Mutating a nanobody against the UPF0102 protein NCTC13150_00934

Target, UPF0102 protein NCTC13150_00934 from Urinicoccus: MNHISFGARGEEIAANYLSNLGYKILRRNYKNSIGELDIIALDGITLVVVEVKTRKNDRYGHAFEAVHESKQRKIKDTTLLFLQEEGNRFLECRFDVIEVYPYREKQCNHFIDAFW

Starting nanobody, numbered sequentially rather than by an antibody scheme: QVQLVESGGGLVQAGGSLRLSCTASGYDISDFILAWYRQAPGKERELVAAISDSGSARYADSVKGRFTISRDNTKNTVSLQMDSLKPEDTAVYYCNAQLFEEYTGDVEEFWGQGTQVTVSS

In silico complex, binder last:
Amino acid sequence: MNHISFGARGEEIAANYLSNLGYKILRRNYKNSIGELDIIALDGITLVVVEVKTRKNDRYGHAFEAVHESKQRKIKDTTLLFLQEEGNRFLECRFDVIEVYPYREKQCNHFIDAFW
Amino acid sequence: QVQLVESGGGLVQAGGSLRLSCTASGYDISDFILAWYRQAPGKERELVAAISDSGSARYADSVKGRFTISRDNTKNTVSLQMDSLKPEDTAVYYCNAQLFEEYTGDVEEFWGQGTQVTVSS
């Protein structure tokens, strides 16, 4: 397959956005026995789990869509197992959402601390 | 032969202060996250304080407001200023340096041998 999927392009854009802000990307598409996390990054020494939502054709000014409660719970549980496996080396963890609009000039809307 | 060497431990009365220092030899730790961990008898080792390569610091709740982590990259050193010490702070304190590899999340990690801090009541 010589094409990148729409979601994979969105995650790449989000990862680049975070790197340009100074975050260090630790993992993409992390998976364990509980679930999946789109991006795991460090903002300094804060662990940041980022859910990426990619939009194809969206009107300017679209409102933020919350991550559904069941998905929030899955992300949190997946993250808790990740933290245990890492030996509790992180003092702080945060959950962000990035909405990616690949065809806009401003491609990323970053919602810090979007849920917990 | 890369080594982290702690100094500054000892015996102090409750309410007192100590300053721990850790120097890396044969190794530049400027890009590393630096940390202090501690382990009391019969307890698991716990992260006490960490400081990023850019100087952003975070602390365990049990020491927040009493301990200050700092780094001096020109001296290849990380320090922990410990004020208002309590008997509960009694532990072996370990210097730690970590560098995370992007995309794998693998960690390059070095530990000191530890320095004892004893706080008497």

Every structure and outcome here is a computed prediction, with nothing measured in the lab.

Mutant 1. The mutation p.Glu109Gln alters a CDR3 residue that forms a salt bridge with the target's Arg89. It comes out far behind the starting design in the prediction, and no reliable binding mode emerges. Glutamine keeps the size of glutamate but lacks its charge, so the charge pairing is probably essential.

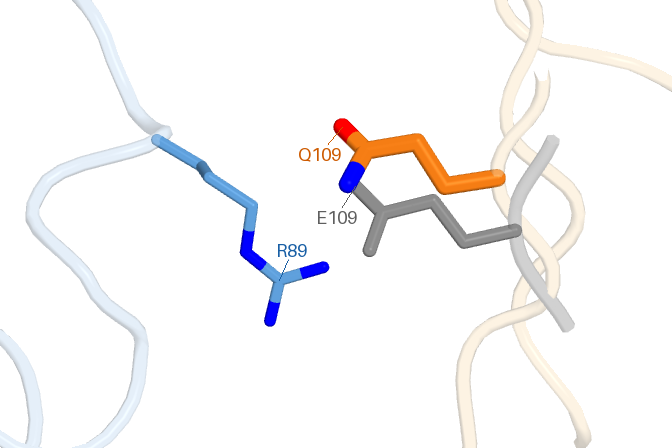
The site of p.Glu109Gln near Arg89, with the old side chain gray, the new one orange and target residues blue. In every panel, a dashed line is a polar contact in that particular model; only those that persist from model to model count as bonds in the text.

Mutant 2. In p.Tyr59Ala + p.Glu102Asn, the CDR2 tyrosine only grazes the target's Leu91, and the CDR3 glutamate rests against its Lys24. The pair is superior by the score and becomes the incumbent, the design to beat. Ala59 remains peripheral, while Asn102 hydrogen-bonds to the target's Ser19 and Ile25 backbone. These bonds may outweigh two backbone bonds lost nearby, though neither mutation is tested alone.

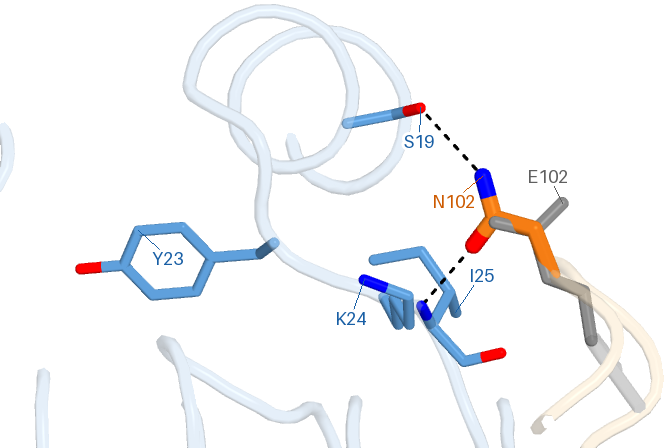
The site of p.Glu102Asn, with target Ser19, Lys24 and Ile25.

Mutant 3. Both mutations in p.Ser56Arg + p.Arg58Ser lie in CDR2. Ser56 brushes the target's Ile45, while Arg58 lies against Ile45 and Leu91 and pairs with Glu92. The mutant comes out ahead in the prediction, and both mutations are carried forward. Arg56 forms a salt bridge with the target's Asp43 and Ser58 hydrogen-bonds to Glu92, so engaging both acidic residues may explain the gain.

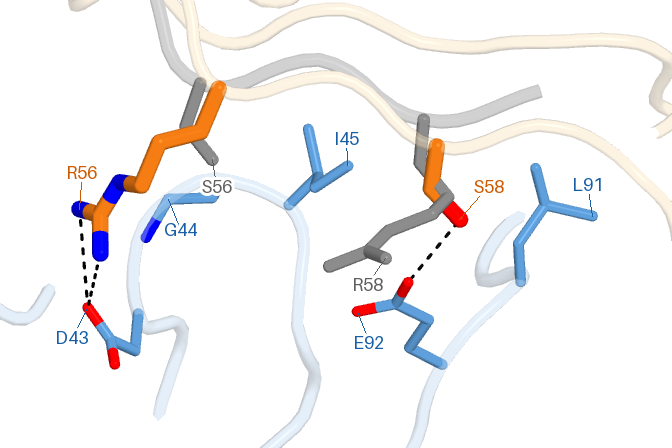
The sites of p.Ser56Arg + p.Arg58Ser, with target Asp43, Ile45 and Glu92.

Mutant 4. With p.Gly105Val, a side chain appears where CDR3 skims the target's Ile25 and Leu26. By the score, this is inferior to the incumbent. Val105 reaches the target's Arg27, but the binder's Tyr103 no longer packs against Ser19. The added bulk may displace the loop.

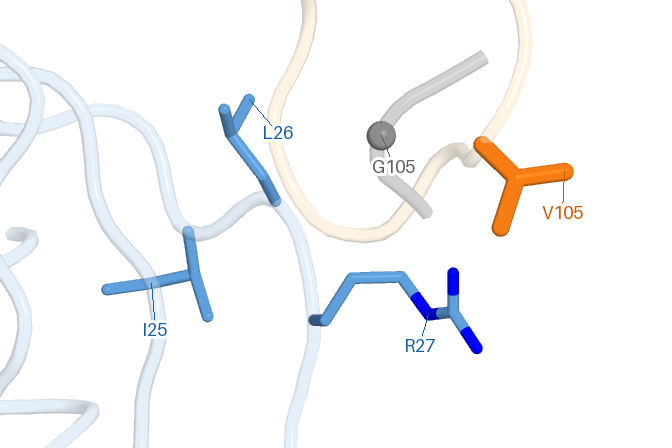
The site of p.Gly105Val, with target Ile25, Leu26 and Arg27.

Mutant 5. In CDR3, p.Val107Thr + p.Glu109Ser replaces a valine with no stable target contact and the glutamate paired with the target's Arg89. The prediction puts it far behind. Thr107 hardly reaches Arg89, and Ser109 has no lasting partner. Given mutant 1, the lost salt bridge is the likely cause.

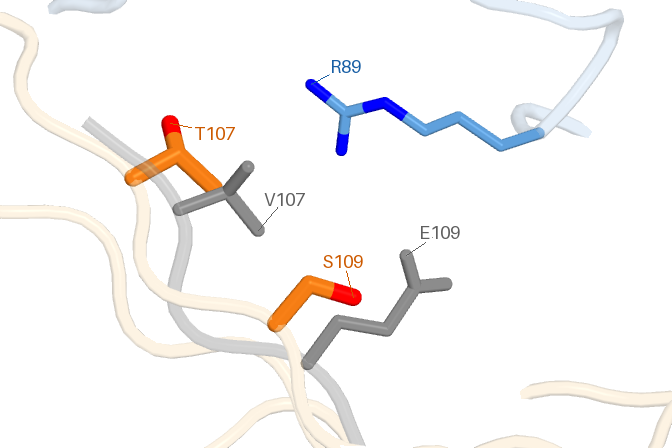
The sites of p.Val107Thr + p.Glu109Ser, with target Arg89.

Mutant 6. The CDR1 mutation p.Ile33Met changes a residue lying against the target's Leu42. It comes out about level with the incumbent and is not kept. Met33 leans on the target's Ile45 instead, apparently trading one hydrophobic contact for another.

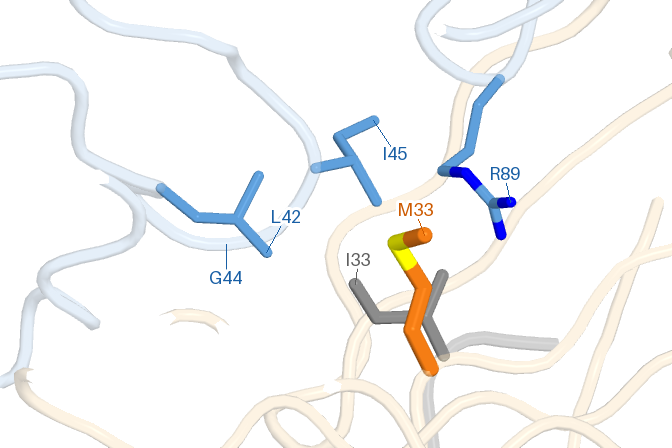
The site of p.Ile33Met, with target Leu42 and Ile45.

Mutant 7. In p.Gln98Trp + p.Val107Gln, the CDR3 glutamine touches and hydrogen-bonds to the target's Arg89, while the valine has no regular partner. The score is essentially unchanged, so the incumbent stays. Gln107 finds no partner either. Trp98 covers the target's Leu26, Leu42, Arg89 and Phe90, but the binder's Phe100 loses Leu42 and Phe90. The two aromatics seem to compete for one patch.

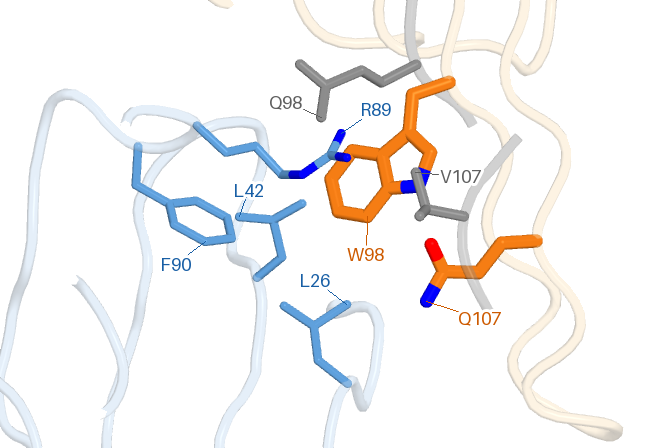
The sites of p.Gln98Trp + p.Val107Gln, with target Leu26, Leu42, Arg89 and Phe90.

Mutant 8. The pair p.Ser52Met + p.Ser58Tyr enlarges two CDR2 serines, the first resting on the target's Gly44 and the second bonded to its Glu92. It is far inferior by the score, with no dependable placement on the target. Crowding is plausible, since a residue facing glycine can sit very near the backbone, but either mutation could be responsible.

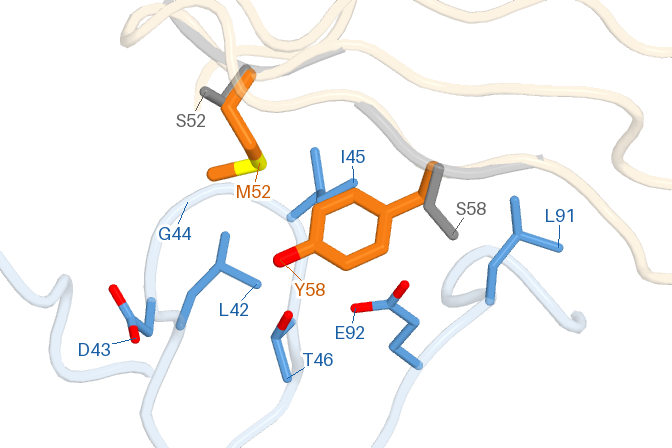
The sites of p.Ser52Met + p.Ser58Tyr, overlaid on the incumbent's pose, with target Gly44 and Glu92.

Mutant 9. In p.Tyr103Leu + p.Glu109Ser, the CDR3 tyrosine hydrogen-bonds to the target's Asn16 and Ser19, packs against Ser19 and Ile25, and pairs backbones with Ile25. The glutamate is Arg89's partner. This mutant lands far behind in the prediction. Neither new residue holds a contact. Losing Glu109 could suffice, so the tyrosine's share is unknown.

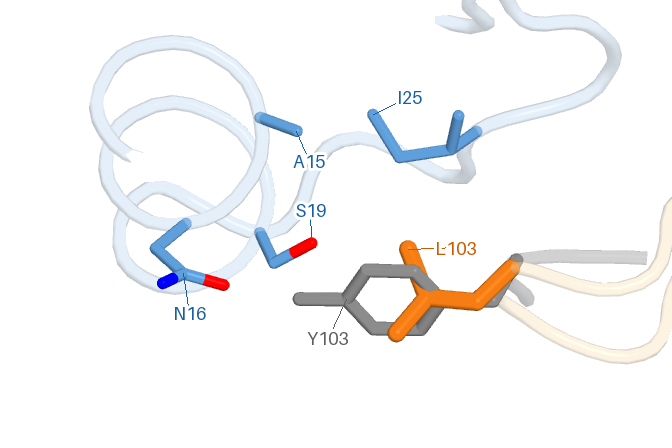
The site of p.Tyr103Leu, with target Asn16, Ser19 and Ile25.

Mutant 10. The pair p.Ala59Tyr + p.Gly105Phe restores the original tyrosine at the edge of the target's Leu91 and replaces the glycine skimming Ile25 and Leu26. It is inferior by the score. Tyr59 stays peripheral, while Phe105 lies against the target's Leu26 and Arg27. As in mutant 4, the binder's Tyr103 loses its packing on Ser19, which casts suspicion on bulk at 105.

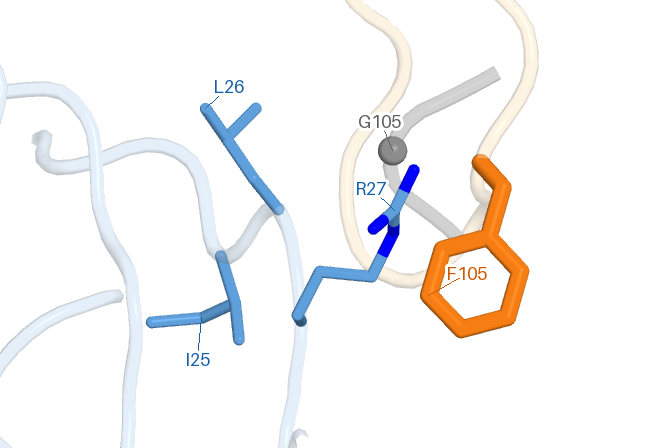
The site of p.Gly105Phe, with target Ile25, Leu26 and Arg27.

Mutant 11. The mutation p.Ile33Leu moves a branch in the CDR1 side chain that meets the target's Leu42. The prediction places it behind the incumbent. Leu33 shifts to the target's Ile45, but methionine does so without penalty. The cost may lie farther away, where the binder's Asn102 and Tyr103 each lose a contact with Ser19.

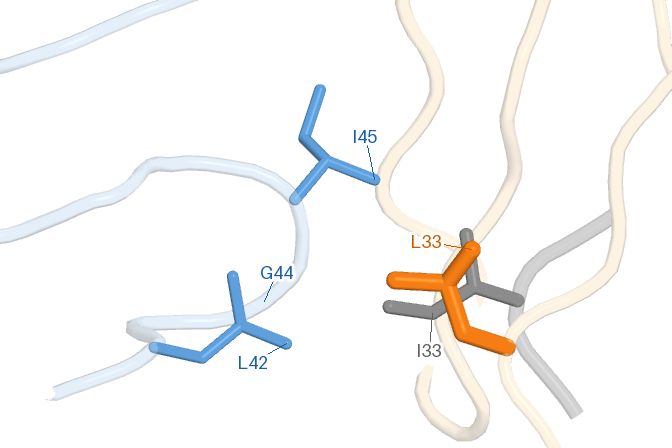
The site of p.Ile33Leu, with target Leu42 and Ile45.

Mutant 12. With p.Arg56Val, CDR2 gives up the arginine that packs against the target's Asp43 and forms a salt bridge with it. The result is inferior by the score. Val56 merely brushes the target's Ile45. This single mutation supports a role for the arginine, probably because its length and charge suit Asp43.

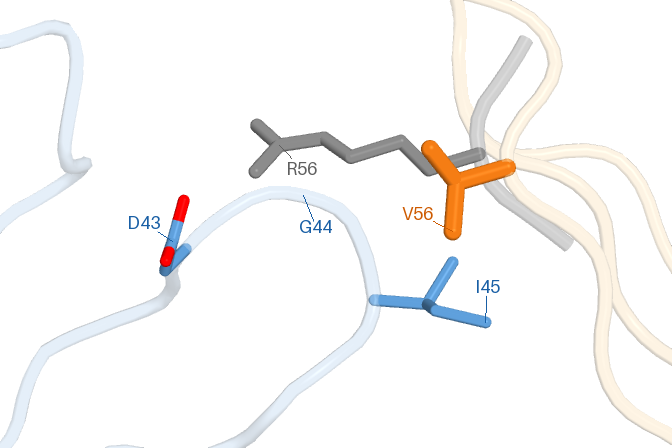
The site of p.Arg56Val, with target Asp43 and Ile45.

Mutant 13. In p.Ser52Thr + p.Phe100Trp, the serine sits on the target's Gly44, and the CDR3 phenylalanine covers its Leu26, Leu42, Arg89 and Phe90. The mutant comes out behind in the prediction. Both new residues keep those partners, but the binder's Ile33, Ser58 and Gln98 each lose a packing contact. Extra bulk at either site may shift the fit.

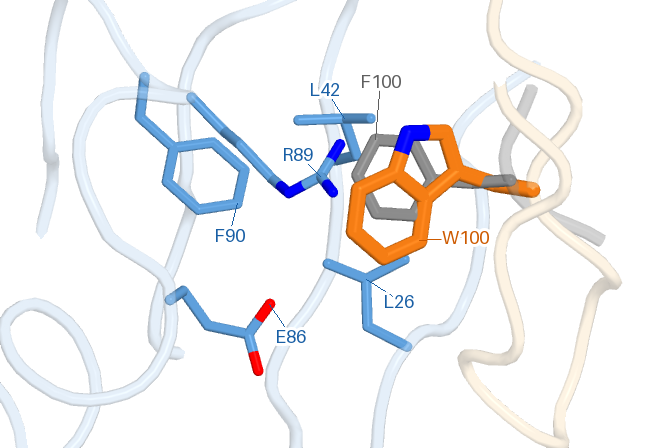
The site of p.Phe100Trp, with target Leu26, Leu42, Arg89 and Phe90.

Mutant 14. The pair p.Ile33Leu + p.Ala59Ser changes the residues packing against the target's Leu42 and grazing its Leu91. By the score, it too is inferior. Ser59 remains marginal, Leu33 moves to the target's Ile45, and the same Ser19 contacts vanish as in mutant 11. The leucine is the probable cause.

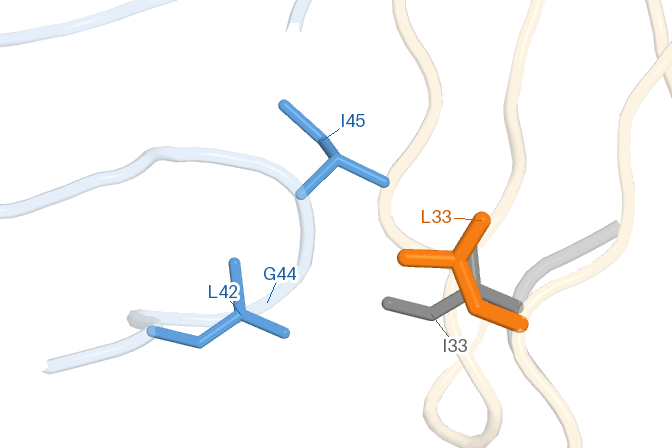
The site of p.Ile33Leu, with target Leu42, Gly44 and Ile45.

Mutant 15. In p.Ile33Pro + p.Phe100Lys, both original residues touch the target's Leu42, and the phenylalanine also covers Leu26, Arg89 and Phe90. The mutant falls far behind in the prediction and has no trustworthy pose. Proline may distort CDR1, and lysine brings a positive charge to a hydrophobic patch beside Arg89. Either could account for the result.

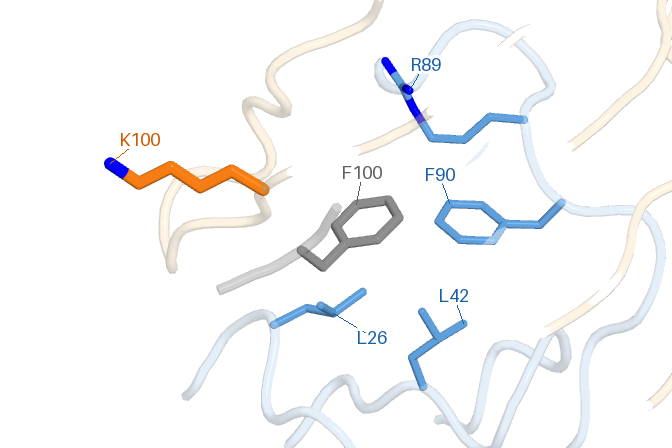
The site of p.Phe100Lys, overlaid on the incumbent's pose, with target Leu26, Leu42, Arg89 and Phe90.

Mutant 16. The pair p.Glu101Ala + p.Gly105Ala changes two CDR3 residues that lightly touch the target's Ile25, the glycine also skimming Leu26. It ties with the incumbent, near enough, and is not kept. Both alanines make only glancing contacts. Glu101 seems dispensable, and position 105 appears to accept a methyl group.

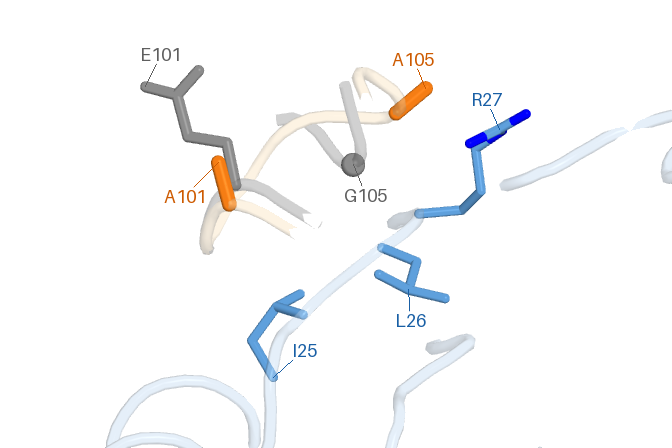
The sites of p.Glu101Ala + p.Gly105Ala, with target Ile25, Leu26 and Arg27.

Mutant 17. In p.Ser52Arg + p.Ser58Ala, the serines replaced are those meeting the target's Gly44 and Glu92. The score marks this mutant as far inferior, and no convincing complex forms. Arg52 may be too large, and Ala58 has no hydroxyl to offer Glu92. Their effects cannot be separated.

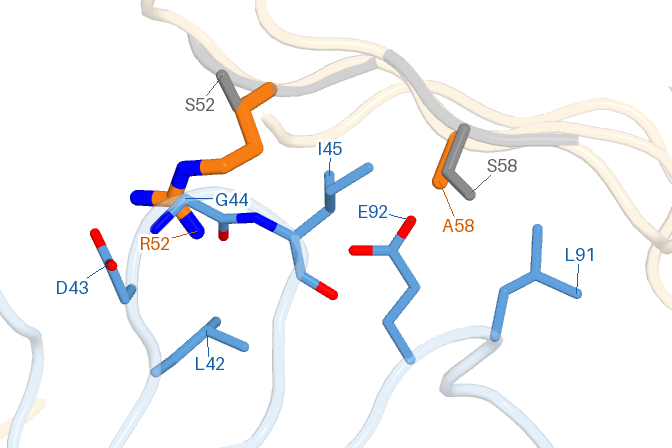
The sites of p.Ser52Arg + p.Ser58Ala, overlaid on the incumbent's pose, with target Gly44 and Glu92.

Mutant 18. The mutation p.Ala50Leu enlarges a CDR2 residue that scarcely reaches the target's Ile45 and Leu91. It comes out ahead in the prediction and becomes the incumbent. Leu50 packs against both, probably filling a hydrophobic gap. The binder's Ile33 also gains contact with Ile45, and its Phe100 regains a backbone hydrogen bond to Lys24.

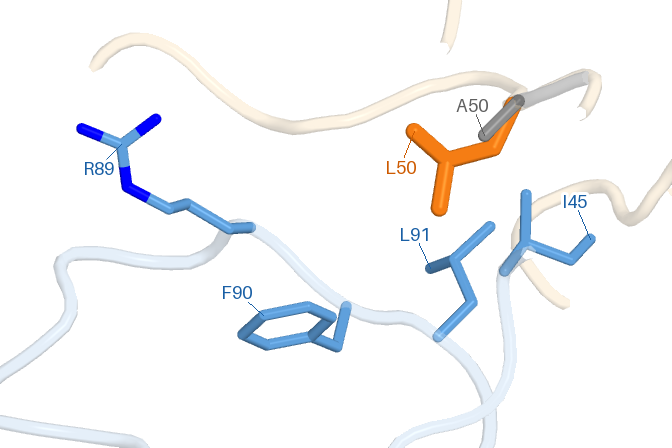
The site of p.Ala50Leu, with target Ile45 and Leu91.

Mutant 19. Here p.Phe100Trp appears alone, replacing a residue that covers the target's Leu26, Leu42 and Phe90 and makes a backbone bond to Lys24. The prediction shows little difference, and phenylalanine stays. Trp100 keeps these contacts and adds the target's Arg89, while the binder's Gln98 loses its hydrogen bond there. This tolerance points to Thr52 as the problem in mutant 13, although the backgrounds differ.

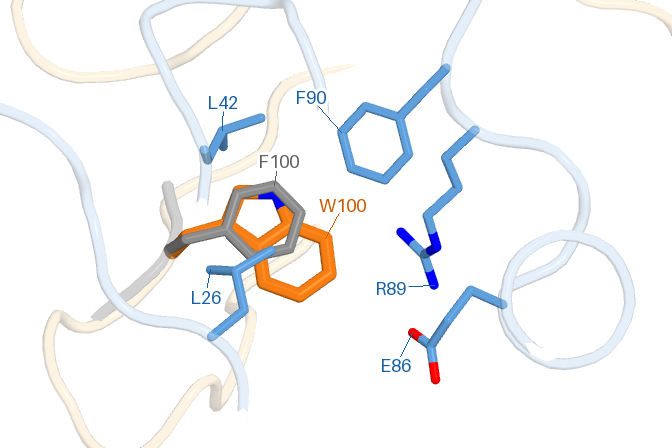
The site of p.Phe100Trp, with target Leu26, Leu42, Arg89 and Phe90.

The best design is mutant 18, which carries p.Ala50Leu + p.Ser56Arg + p.Arg58Ser + p.Tyr59Ala + p.Glu102Asn. It comes out far ahead of the start in the prediction, with a confidently modelled interface.

Final sequence: QVQLVESGGGLVQAGGSLRLSCTASGYDISDFILAWYRQAPGKERELVALISDSGRASAADSVKGRFTISRDNTKNTVSLQMDSLKPEDTAVYYCNAQLFENYTGDVEEFWGQGTQVTVSS

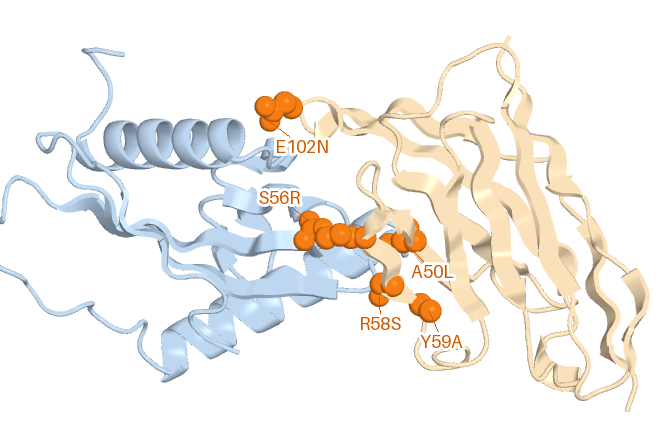
The final complex, with the target pale blue, the binder pale orange and the mutated side chains as orange spheres.

The predictions favor a binder that combines hydrophobic packing with well-placed polar partners. The target's Arg89 calls for a negative charge at binder position 109, supported by a hydrogen bond from Gln98. Its Leu26, Leu42 and Phe90 suit an aromatic ring at 100, while its Ile45 and Leu91 suit aliphatic side chains, supplied by Leu50, Ile33 and the framework's Leu47.

Among the other polar contacts, the predictions favor arginine at 56, which in the final model bonds to the backbone of the target's Asp43, and retain Ser58 beside Glu92. The binder's Asn102 and Tyr103 provide hydrogen bonds to the target's Asn16, Ser19 and Ile25 backbone.

The changes to avoid are removing the charge at 109, placing leucine at 33 and putting valine or anything larger at 105. Enlarging Ser52 against the target's Gly44 also looks unfavorable, though it is only ever tested alongside other mutations.